# Designing a nanobody against ribosomal protein uL18

How does a binder grip a surface where oily side chains lie among charged groups and exposed backbone? Covering the former is generally rewarded, while burying the latter costs energy unless they find partners to replace water. This site on bacterial uL18, a protein of the large ribosomal subunit, poses that problem across a set of beta strands and their neighboring loops and helices.

Target sequence: MSKTAQKSVLRERRKKRIRKKIGGGTSERPRLSVFRSDMHVYAQVIDDLNGVTLASVSSFERGNHRRANVEVCQELGKTLAERCKAKNIGAVVFDKNGFAYHGRVKALADGARDGGLQF

Starting nanobody (VHH): QLQLVESGGGLVQPGGSLRLSCEASGFTFGKSLDGWYRQAPGKQRELVAYIFFLGSTYYADSVKGRFTISRDNAKNTVYLQMNSLRPEDTAIYYCAKVIPYPGRDGDEYWGKGTPVTVSS

The predicted pose of the binder on its target:
Amino acid sequence: MSKTAQKSVLRERRKKRIRKKIGGGTSERPRLSVFRSDMHVYAQVIDDLNGVTLASVSSFERGNHRRANVEVCQELGKTLAERCKAKNIGAVVFDKNGFAYHGRVKALADGARDGGLQF
Amino acid sequence: QLQLVESGGGLVQPGGSLRLSCEASGFTFGKSLDGWYRQAPGKQRELVAYIFFLGSTYYADSVKGRFTISRDNAKNTVYLQMNSLRPEDTAIYYCAKVIPYPGRDGDEYWGKGTPVTVSS
Repeated sequence: MSKTAQKSVLRERRKKRIRKKIGGGTSERPRLSVFRSDMHVYAQVIDDLNGVTLASVSSFERGNHRRANVEVCQELGKTLAERCKAKNIGAVVFDKNGFAYHGRVKALADGARDGGLQF
Repeated sequence: QLQLVESGGGLVQPGGSLRLSCEASGFTFGKSLDGWYRQAPGKQRELVAYIFFLGSTYYADSVKGRFTISRDNAKNTVYLQMNSLRPEDTAIYYCAKVIPYPGRDGDEYWGKGTPVTVSS
């Protein structure tokens, strides 16, 4: 193994340990964190190392009281991907925060993937 | 349980400023989405601003550059600084808080509202 390849392996091991300790997001591959309430869905793209949100979306942005449905969540996912693109973020680590991967959570993820975000 | 109380509303002249406060009574973990909505007579309630769990913000186009949302987690209080007020900002202003939980829907709380009137 060359010195360059060995340095790359050690760098990846260090990143992995840091992600395990603090939630997994970095500036290069931030964490797409999804939460929901009965009425709304929220997503943040978080650099856990620096403790900052790099991009976000929420069904609150629609300004209505109707429950966010699958179609709305898919649109929000696409919007999130566009916001990430504007900040040169192409890849994330997905964190569904214990929610089942279906319905509104899946729709947001699908929309983000459709918009070009890799995870 | 958690209750939200708005304050700081009132009558103000066009071009004036107000600062709304939304104090949460009860325990929070400093991880909440907080927002301000407003409702003018005969209109639907509309989003004004929100502040995300880690501090990023969003503003409706109609208030960008004039309003600032902020949060003091130590005081469990969310603020809306409203500058350069216009008559069309006249509304009842409501705060909302969402407390997230892993694996289940977050709890949503709404205040009773504080009236703001911008008039000569």

All structures and outcomes here are model predictions, and none has been tested by experiment. Residues are numbered sequentially along each chain, not by an antibody convention. Swaps are always in the binder, whose three recognition loops are called CDR1, CDR2 and CDR3. Each mutant is made from, and compared with, the current lead, which is initially the starting nanobody.

Mutant 1. L54F and P102V come together. Leu54 in CDR2 rests against target Ile46, and Pro102 in CDR3 grazes target Asn97. The pair is computed to be favorable, and the mutant becomes the current lead. Phe54 makes only light contact, but Val102 forms a backbone hydrogen bond with target Lys16 and lies against Lys16 and Ile18. Its CDR3 neighbors also reach target Arg17 and Ile18. This broader loop contact may explain the gain, though neither swap can be credited alone.

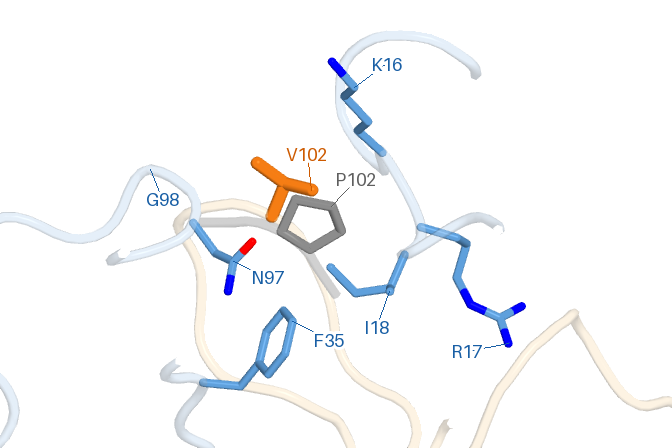
P102V near target Lys16, Ile18 and Asn97, with the old side chain gray, the new one orange and target residues blue. Only one of the repeated predictions is pictured each time, with dashes for its possible hydrogen bonds; the text goes by what most predictions agree on, which may be fewer bonds.

Mutant 2. P100F replaces a CDR3 proline that touches target Ile18 and Phe35. Predicted binding is stronger, so the swap is carried forward. Phe100 sits against target Phe35 and Tyr42, suggesting that a broad ring suits this aromatic patch. Other contacts shift too: binder Phe53 leaves target Phe35, while binder Phe54 meets target Gly51.

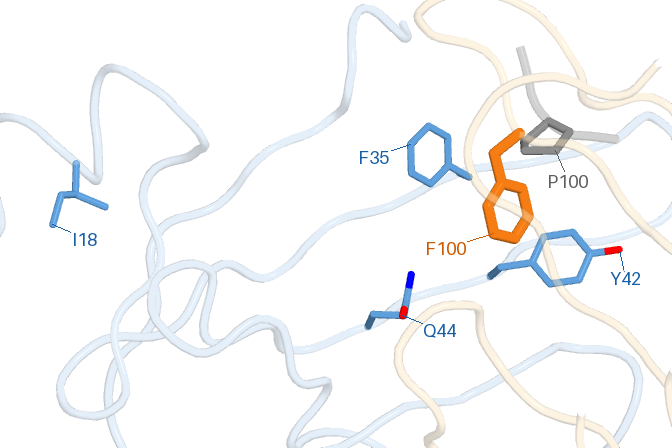
P100F with target Ile18, Phe35, Tyr42 and Gln44.

Mutant 3. V98Y enlarges a CDR3 residue lying against target Tyr42. The mutant is predicted to bind worse, and Val98 stays. Tyr98 still touches Tyr42, reaches target Ser37 and hydrogen bonds to the backbone of target Arg36, while binder Phe54 loses target Val52. The added contacts do not explain the decline; perhaps the larger ring disturbs the fit elsewhere.

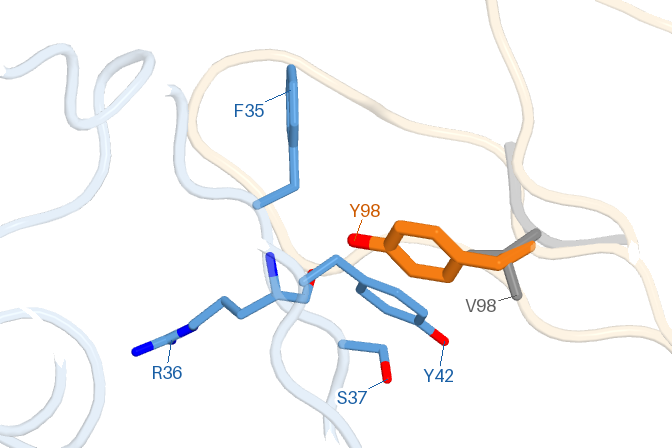
V98Y beside target Arg36, Ser37 and Tyr42.

Mutant 4. V102S and G106L both alter CDR3. In the current lead, Val102 only brushes target Phe35, Asn97 and Gly98, and Gly106 shares a backbone hydrogen bond with target Arg36. Predicted binding is far weaker, and both swaps are dropped. The mutant cannot be placed reliably on the target, so its contacts are unknown. Leucine may obstruct the close backbone approach, but this pair cannot separate the two effects.

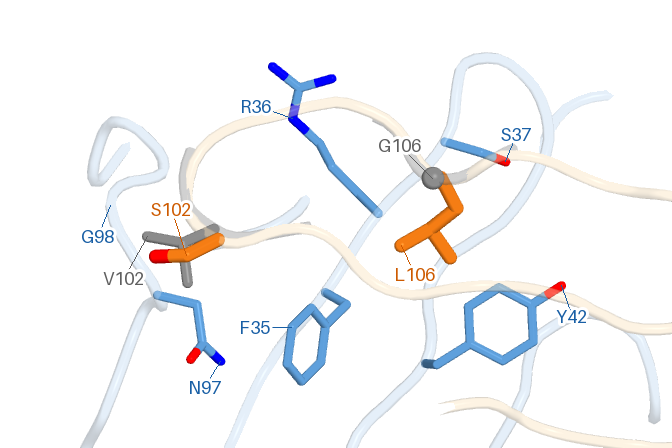
G106L and V102S with target Phe35, Arg36, Ser37 and Asn97.

Mutant 5. G103A adds a methyl group where the CDR3 backbone hydrogen bonds to that of target Asn97. Predicted binding is essentially unchanged, and the current lead keeps glycine. Ala103 preserves the bond and also touches target Gly98. There seems to be room for a small side chain, but little to gain from it.

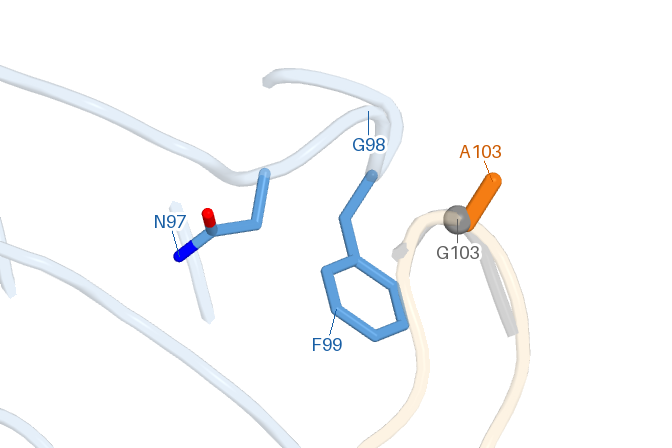
G103A next to target Asn97, Gly98 and Phe99.

Mutant 6. D105T removes a negative charge from CDR3. Asp105 forms a salt bridge with target Arg36 and touches target Ser37, but it also sits near the like charge of target Asp38. The swap is computed to be unfavorable and is not kept. Thr105 touches Ser37 and Asp38 without the bridge. The attraction to Arg36 probably outweighs any repulsion from Asp38.

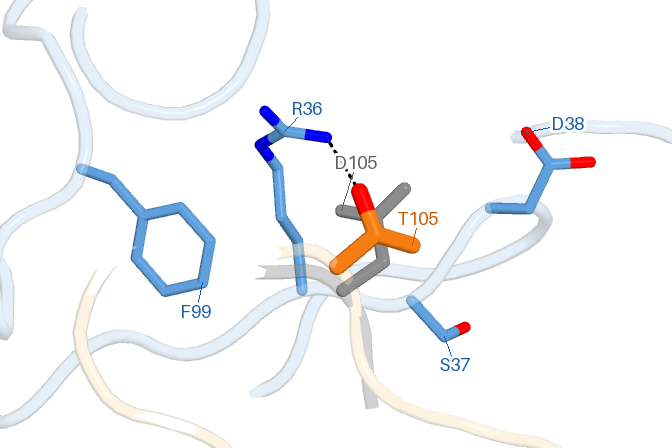
D105T with target Arg36, Ser37 and Asp38.

Mutant 7. Y50F strips the hydroxyl from a CDR2 tyrosine that lies against target Ser58 and Glu61, hydrogen bonding to the Ser58 backbone and to Glu61. Predicted binding is weaker, so Tyr50 remains. Phe50 touches the same residues but makes neither bond, and binder Gln44 loses target His65. Because the ring's contacts survive, the hydroxyl is the likely source of tyrosine's advantage.

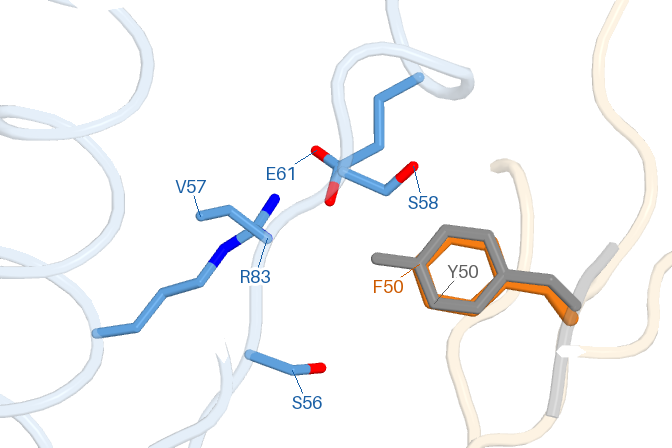
Y50F alongside target Ser58 and Glu61.

Mutant 8. Y58K puts a positive charge in CDR2, where Tyr58 leans on target Glu61 and Arg83. The mutant is predicted to bind about as well as the current lead, which stands. Lys58 gives up the ring's contacts and lies near the positive Arg83. Binder Tyr37, however, gains a hydrogen bond to the backbone of target Phe60. These changes may cancel, or the position may matter little.

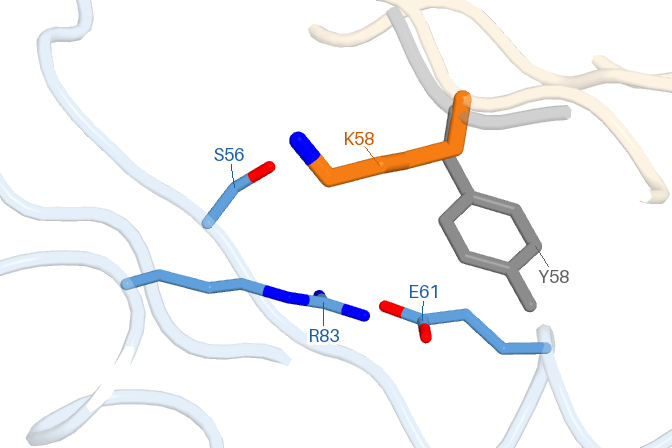
Y58K with target Ser56, Glu61 and Arg83.

Mutant 9. E108Q neutralizes a CDR3 glutamate that touches and hydrogen bonds to target Ser37. The swap is computed to be roughly neutral and is not adopted. Gln108 leaves Ser37 and rests on target Phe60. The hydrogen bond therefore looks dispensable, or at least replaceable by the new contact.

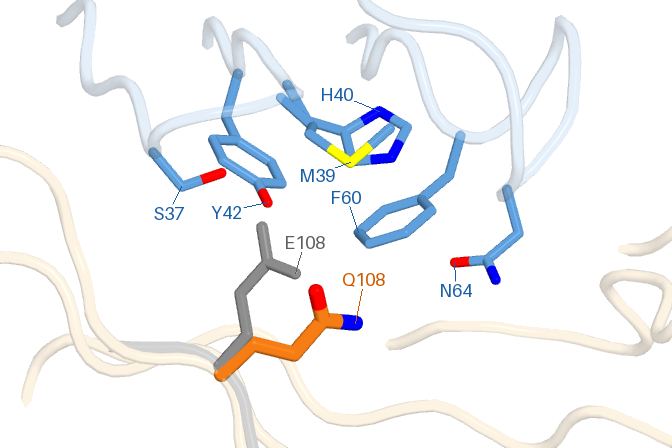
E108Q near target Ser37, Tyr42 and Phe60.

Mutant 10. D105R reverses the charge of the aspartate that pairs with target Arg36 beside Ser37 and Asp38. This mutant is predicted to bind much worse and is discarded. Arg105 does form a salt bridge, now with Asp38, but binder Phe52 loses target Tyr42. Salt bridges here are apparently not interchangeable: a long, positive side chain near Arg36 may bring repulsion and unsettle the fit.

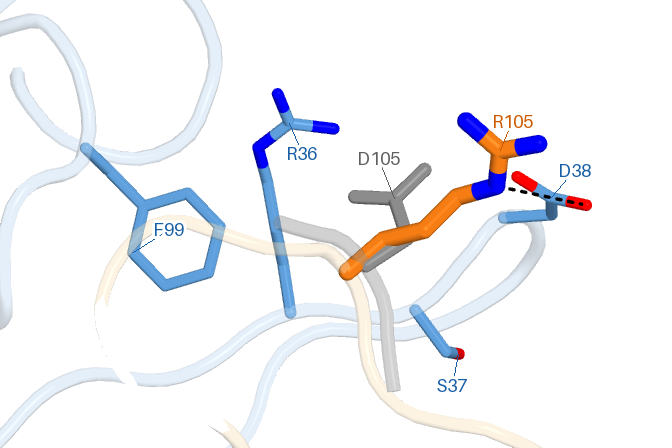
D105R among target Arg36, Ser37, Asp38 and Phe99.

Mutant 11. G106M gives a side chain to the glycine whose backbone bonds to that of target Arg36. The swap is computed to be strongly unfavorable, and Gly106 stays. As in mutant 4, no dependable bound arrangement emerges, but here a single swap is responsible. This position probably lacks room for bulk or needs a backbone shape that glycine adopts easily.

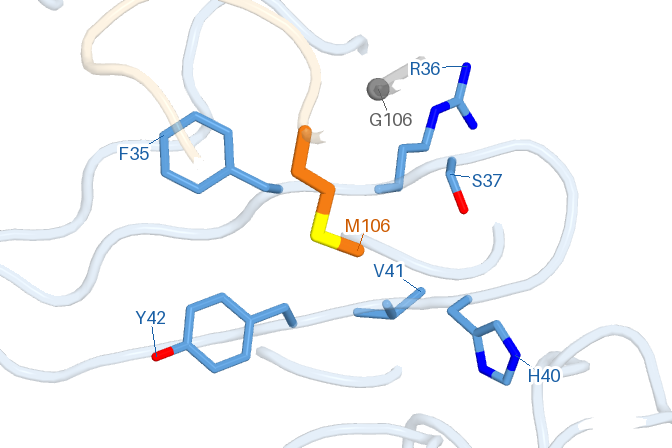
G106M with target Phe35, Arg36, Ser37 and Tyr42.

Mutant 12. E108L exchanges the glutamate hydrogen bonded to target Ser37 for a hydrocarbon side chain. Predicted binding is much stronger, and this mutant becomes the current lead. Leu108 settles against target Phe60, and binder Phe54 gains contact with target Thr53. Glutamine also reaches Phe60 without any benefit, so neither proximity nor loss of charge seems sufficient. Leucine likely helps by covering the ring without pulling a polar group out of water.

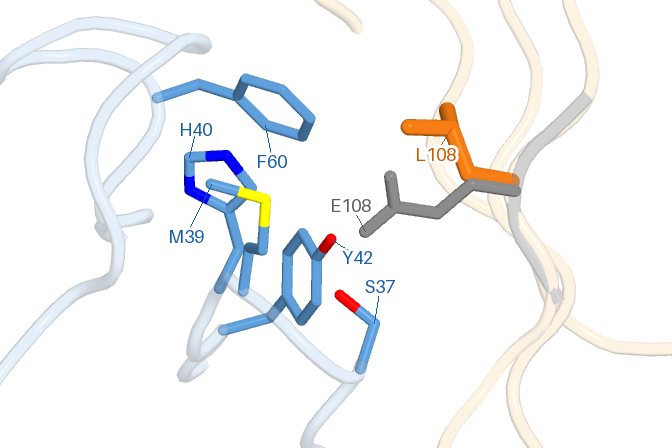
E108L beside target Ser37, Tyr42 and Phe60.

Mutant 13. Y50K replaces the tyrosine that rests on, and hydrogen bonds to, target Ser58 and Glu61. The mutant is predicted to bind far worse, and the current lead is unchanged. Its position on the target is too uncertain to assign contacts. Lysine could in principle pair with Glu61, but a flexible chain presumably cannot stand in for a flat ring and its well-placed hydroxyl.

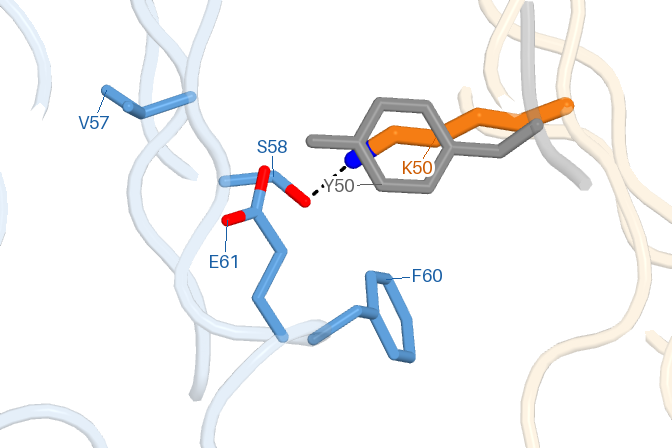
Y50K near target Ser58, Phe60 and Glu61.

Mutant 14. F54I is combined with Y101R. Phe54 covers target Gly51, Val52 and Thr53 and shares a backbone hydrogen bond with Thr53, while Tyr101 in CDR3 skims target Phe35 and Phe99. Together the swaps are computed to be highly unfavorable, and neither is kept. Ile54 touches target Ile46 and Val52 but lacks the backbone bond, and Arg101 makes the same faint contacts as tyrosine. Losing Thr53 may matter, but so may adding a positive charge to a binder for this basic target.

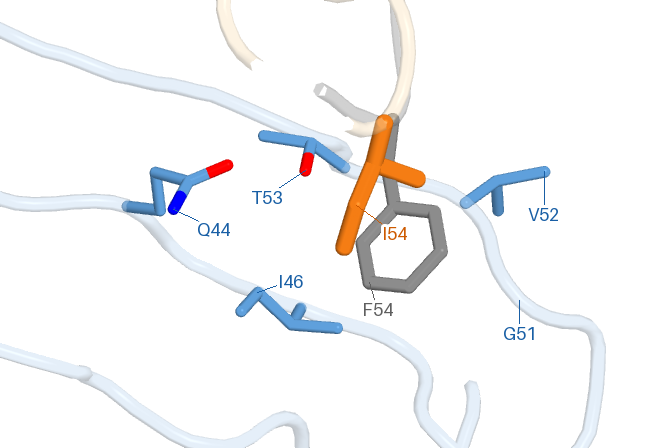
F54I with target Ile46, Gly51, Val52 and Thr53.

Mutant 15. V102S is paired with L108E. Val102 lightly touches target Phe35, Asn97 and Gly98, and Leu108 lies on target Phe60. Predicted binding is much weaker, so both swaps are set aside. Ser102 hydrogen bonds to the Asn97 backbone, and Glu108 returns to target Ser37. Binder Tyr50 also loses its bond to the backbone of target Ser58. Undoing mutant 12 could account for the decline, which leaves the serine's own effect unresolved.

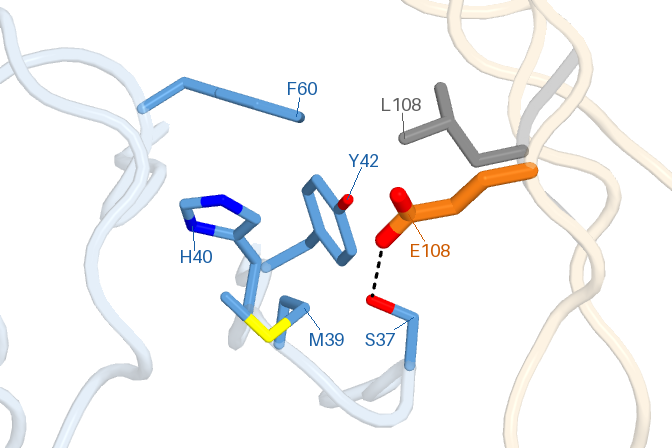
L108E with target Ser37, Tyr42 and Phe60.

Mutant 16. F52V and D105Y alter separate loops. Phe52 in CDR2 presses against target Tyr42, Gln44 and Ser56, while Asp105 holds the salt bridge to target Arg36. The mutant is predicted to bind far worse and is not carried forward. No trustworthy complex is available to inspect. Removing both a broad ring and a charge pair is plausibly costly, though the share of each is unknown.

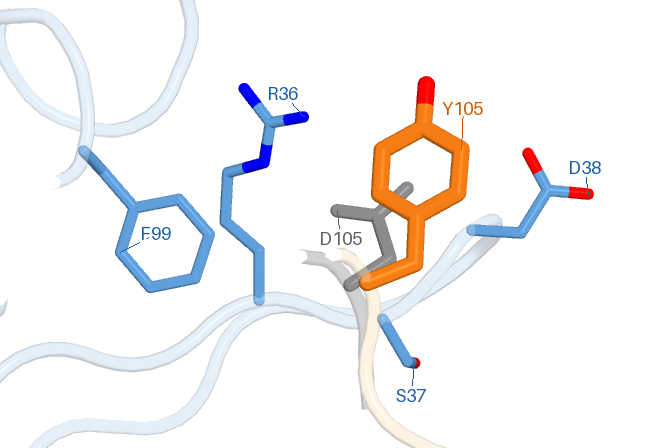
D105Y laid onto the earlier design's pose, with target Arg36, Ser37 and Asp38.

Mutant 17. F54V shrinks the residue spanning target Gly51, Val52 and Thr53. Predicted binding is weaker, and Phe54 is retained. Val54 still touches Val52 and Thr53, but loses Gly51 and the backbone bond to Thr53. Isoleucine also lacks that bond, so the ring may position this stretch of backbone better than side chains that branch close to it.

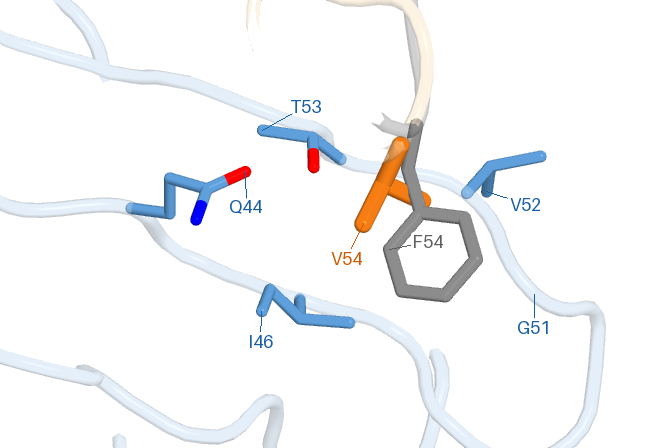
F54V alongside target Gly51, Val52 and Thr53.

Mutant 18. F52D puts a small acid in place of the ring lying on target Tyr42, Gln44 and Ser56. The swap is computed to be very unfavorable, and Phe52 stays. Asp52 hydrogen bonds to target Gln44 and Thr53, but the ring's contacts vanish, and binder Tyr50 loses its bond to the backbone of target Ser58. The new bonds probably cannot repay the lost packing and the cost of partly burying a charge.

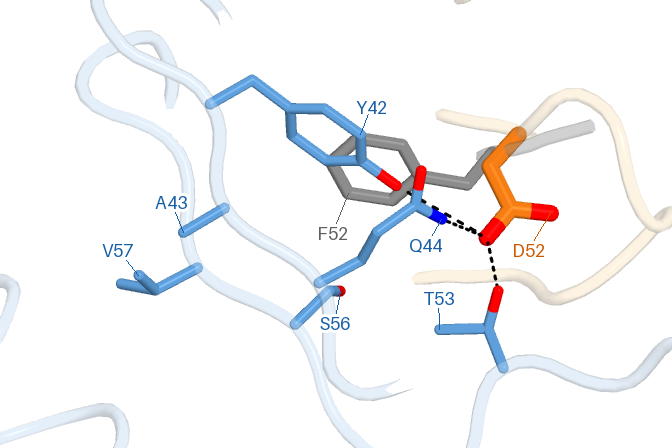
F52D with target Tyr42, Gln44, Thr53 and Ser56.

The best design overall is mutant 12, which carries L54F, P100F, P102V and E108L. It is predicted to bind far better than the starting nanobody, and its interface is modelled with confidence.

Final sequence: QLQLVESGGGLVQPGGSLRLSCEASGFTFGKSLDGWYRQAPGKQRELVAYIFFFGSTYYADSVKGRFTISRDNAKNTVYLQMNSLRPEDTAIYYCAKVIFYVGRDGDLYWGKGTPVTVSS

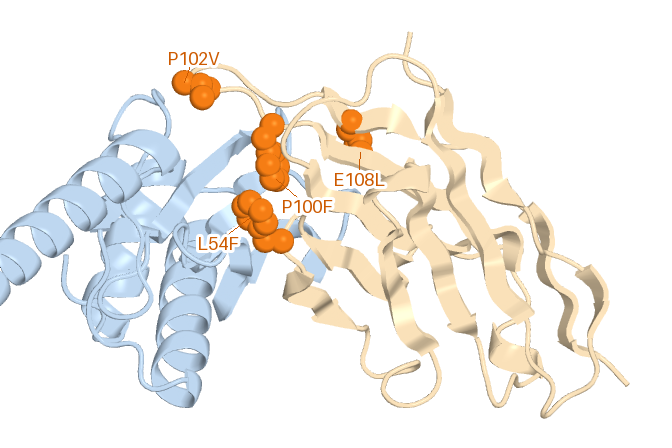
The whole final complex, with the target pale blue, the binder pale orange and side chains that differ from the start as orange spheres.

Against this target, the predictions favor nonpolar cover for the exposed rings: binder Phe100 on target Phe35 and Tyr42, binder Phe52 on target Tyr42, and binder Leu108 on target Phe60. At binder position 54, facing target Gly51 through Thr53, they prefer phenylalanine to valine. They also favor specific polar partners around this packing, namely the hydroxyl of binder Tyr50 for target Ser58 and Glu61, and both the charge of binder Asp105 and the backbone of binder Gly106 for target Arg36.

Binder positions 58 and 103 look more tolerant, although each is probed only once, and the separate roles of positions 101 and 102 remain open. The predictions argue against bulky side chains at binder positions 98 and 106, against trading the rings at 50 and 52 for charges, and against removing or reversing the charge at 105, even where a replacement offers a new hydrogen bond or salt bridge.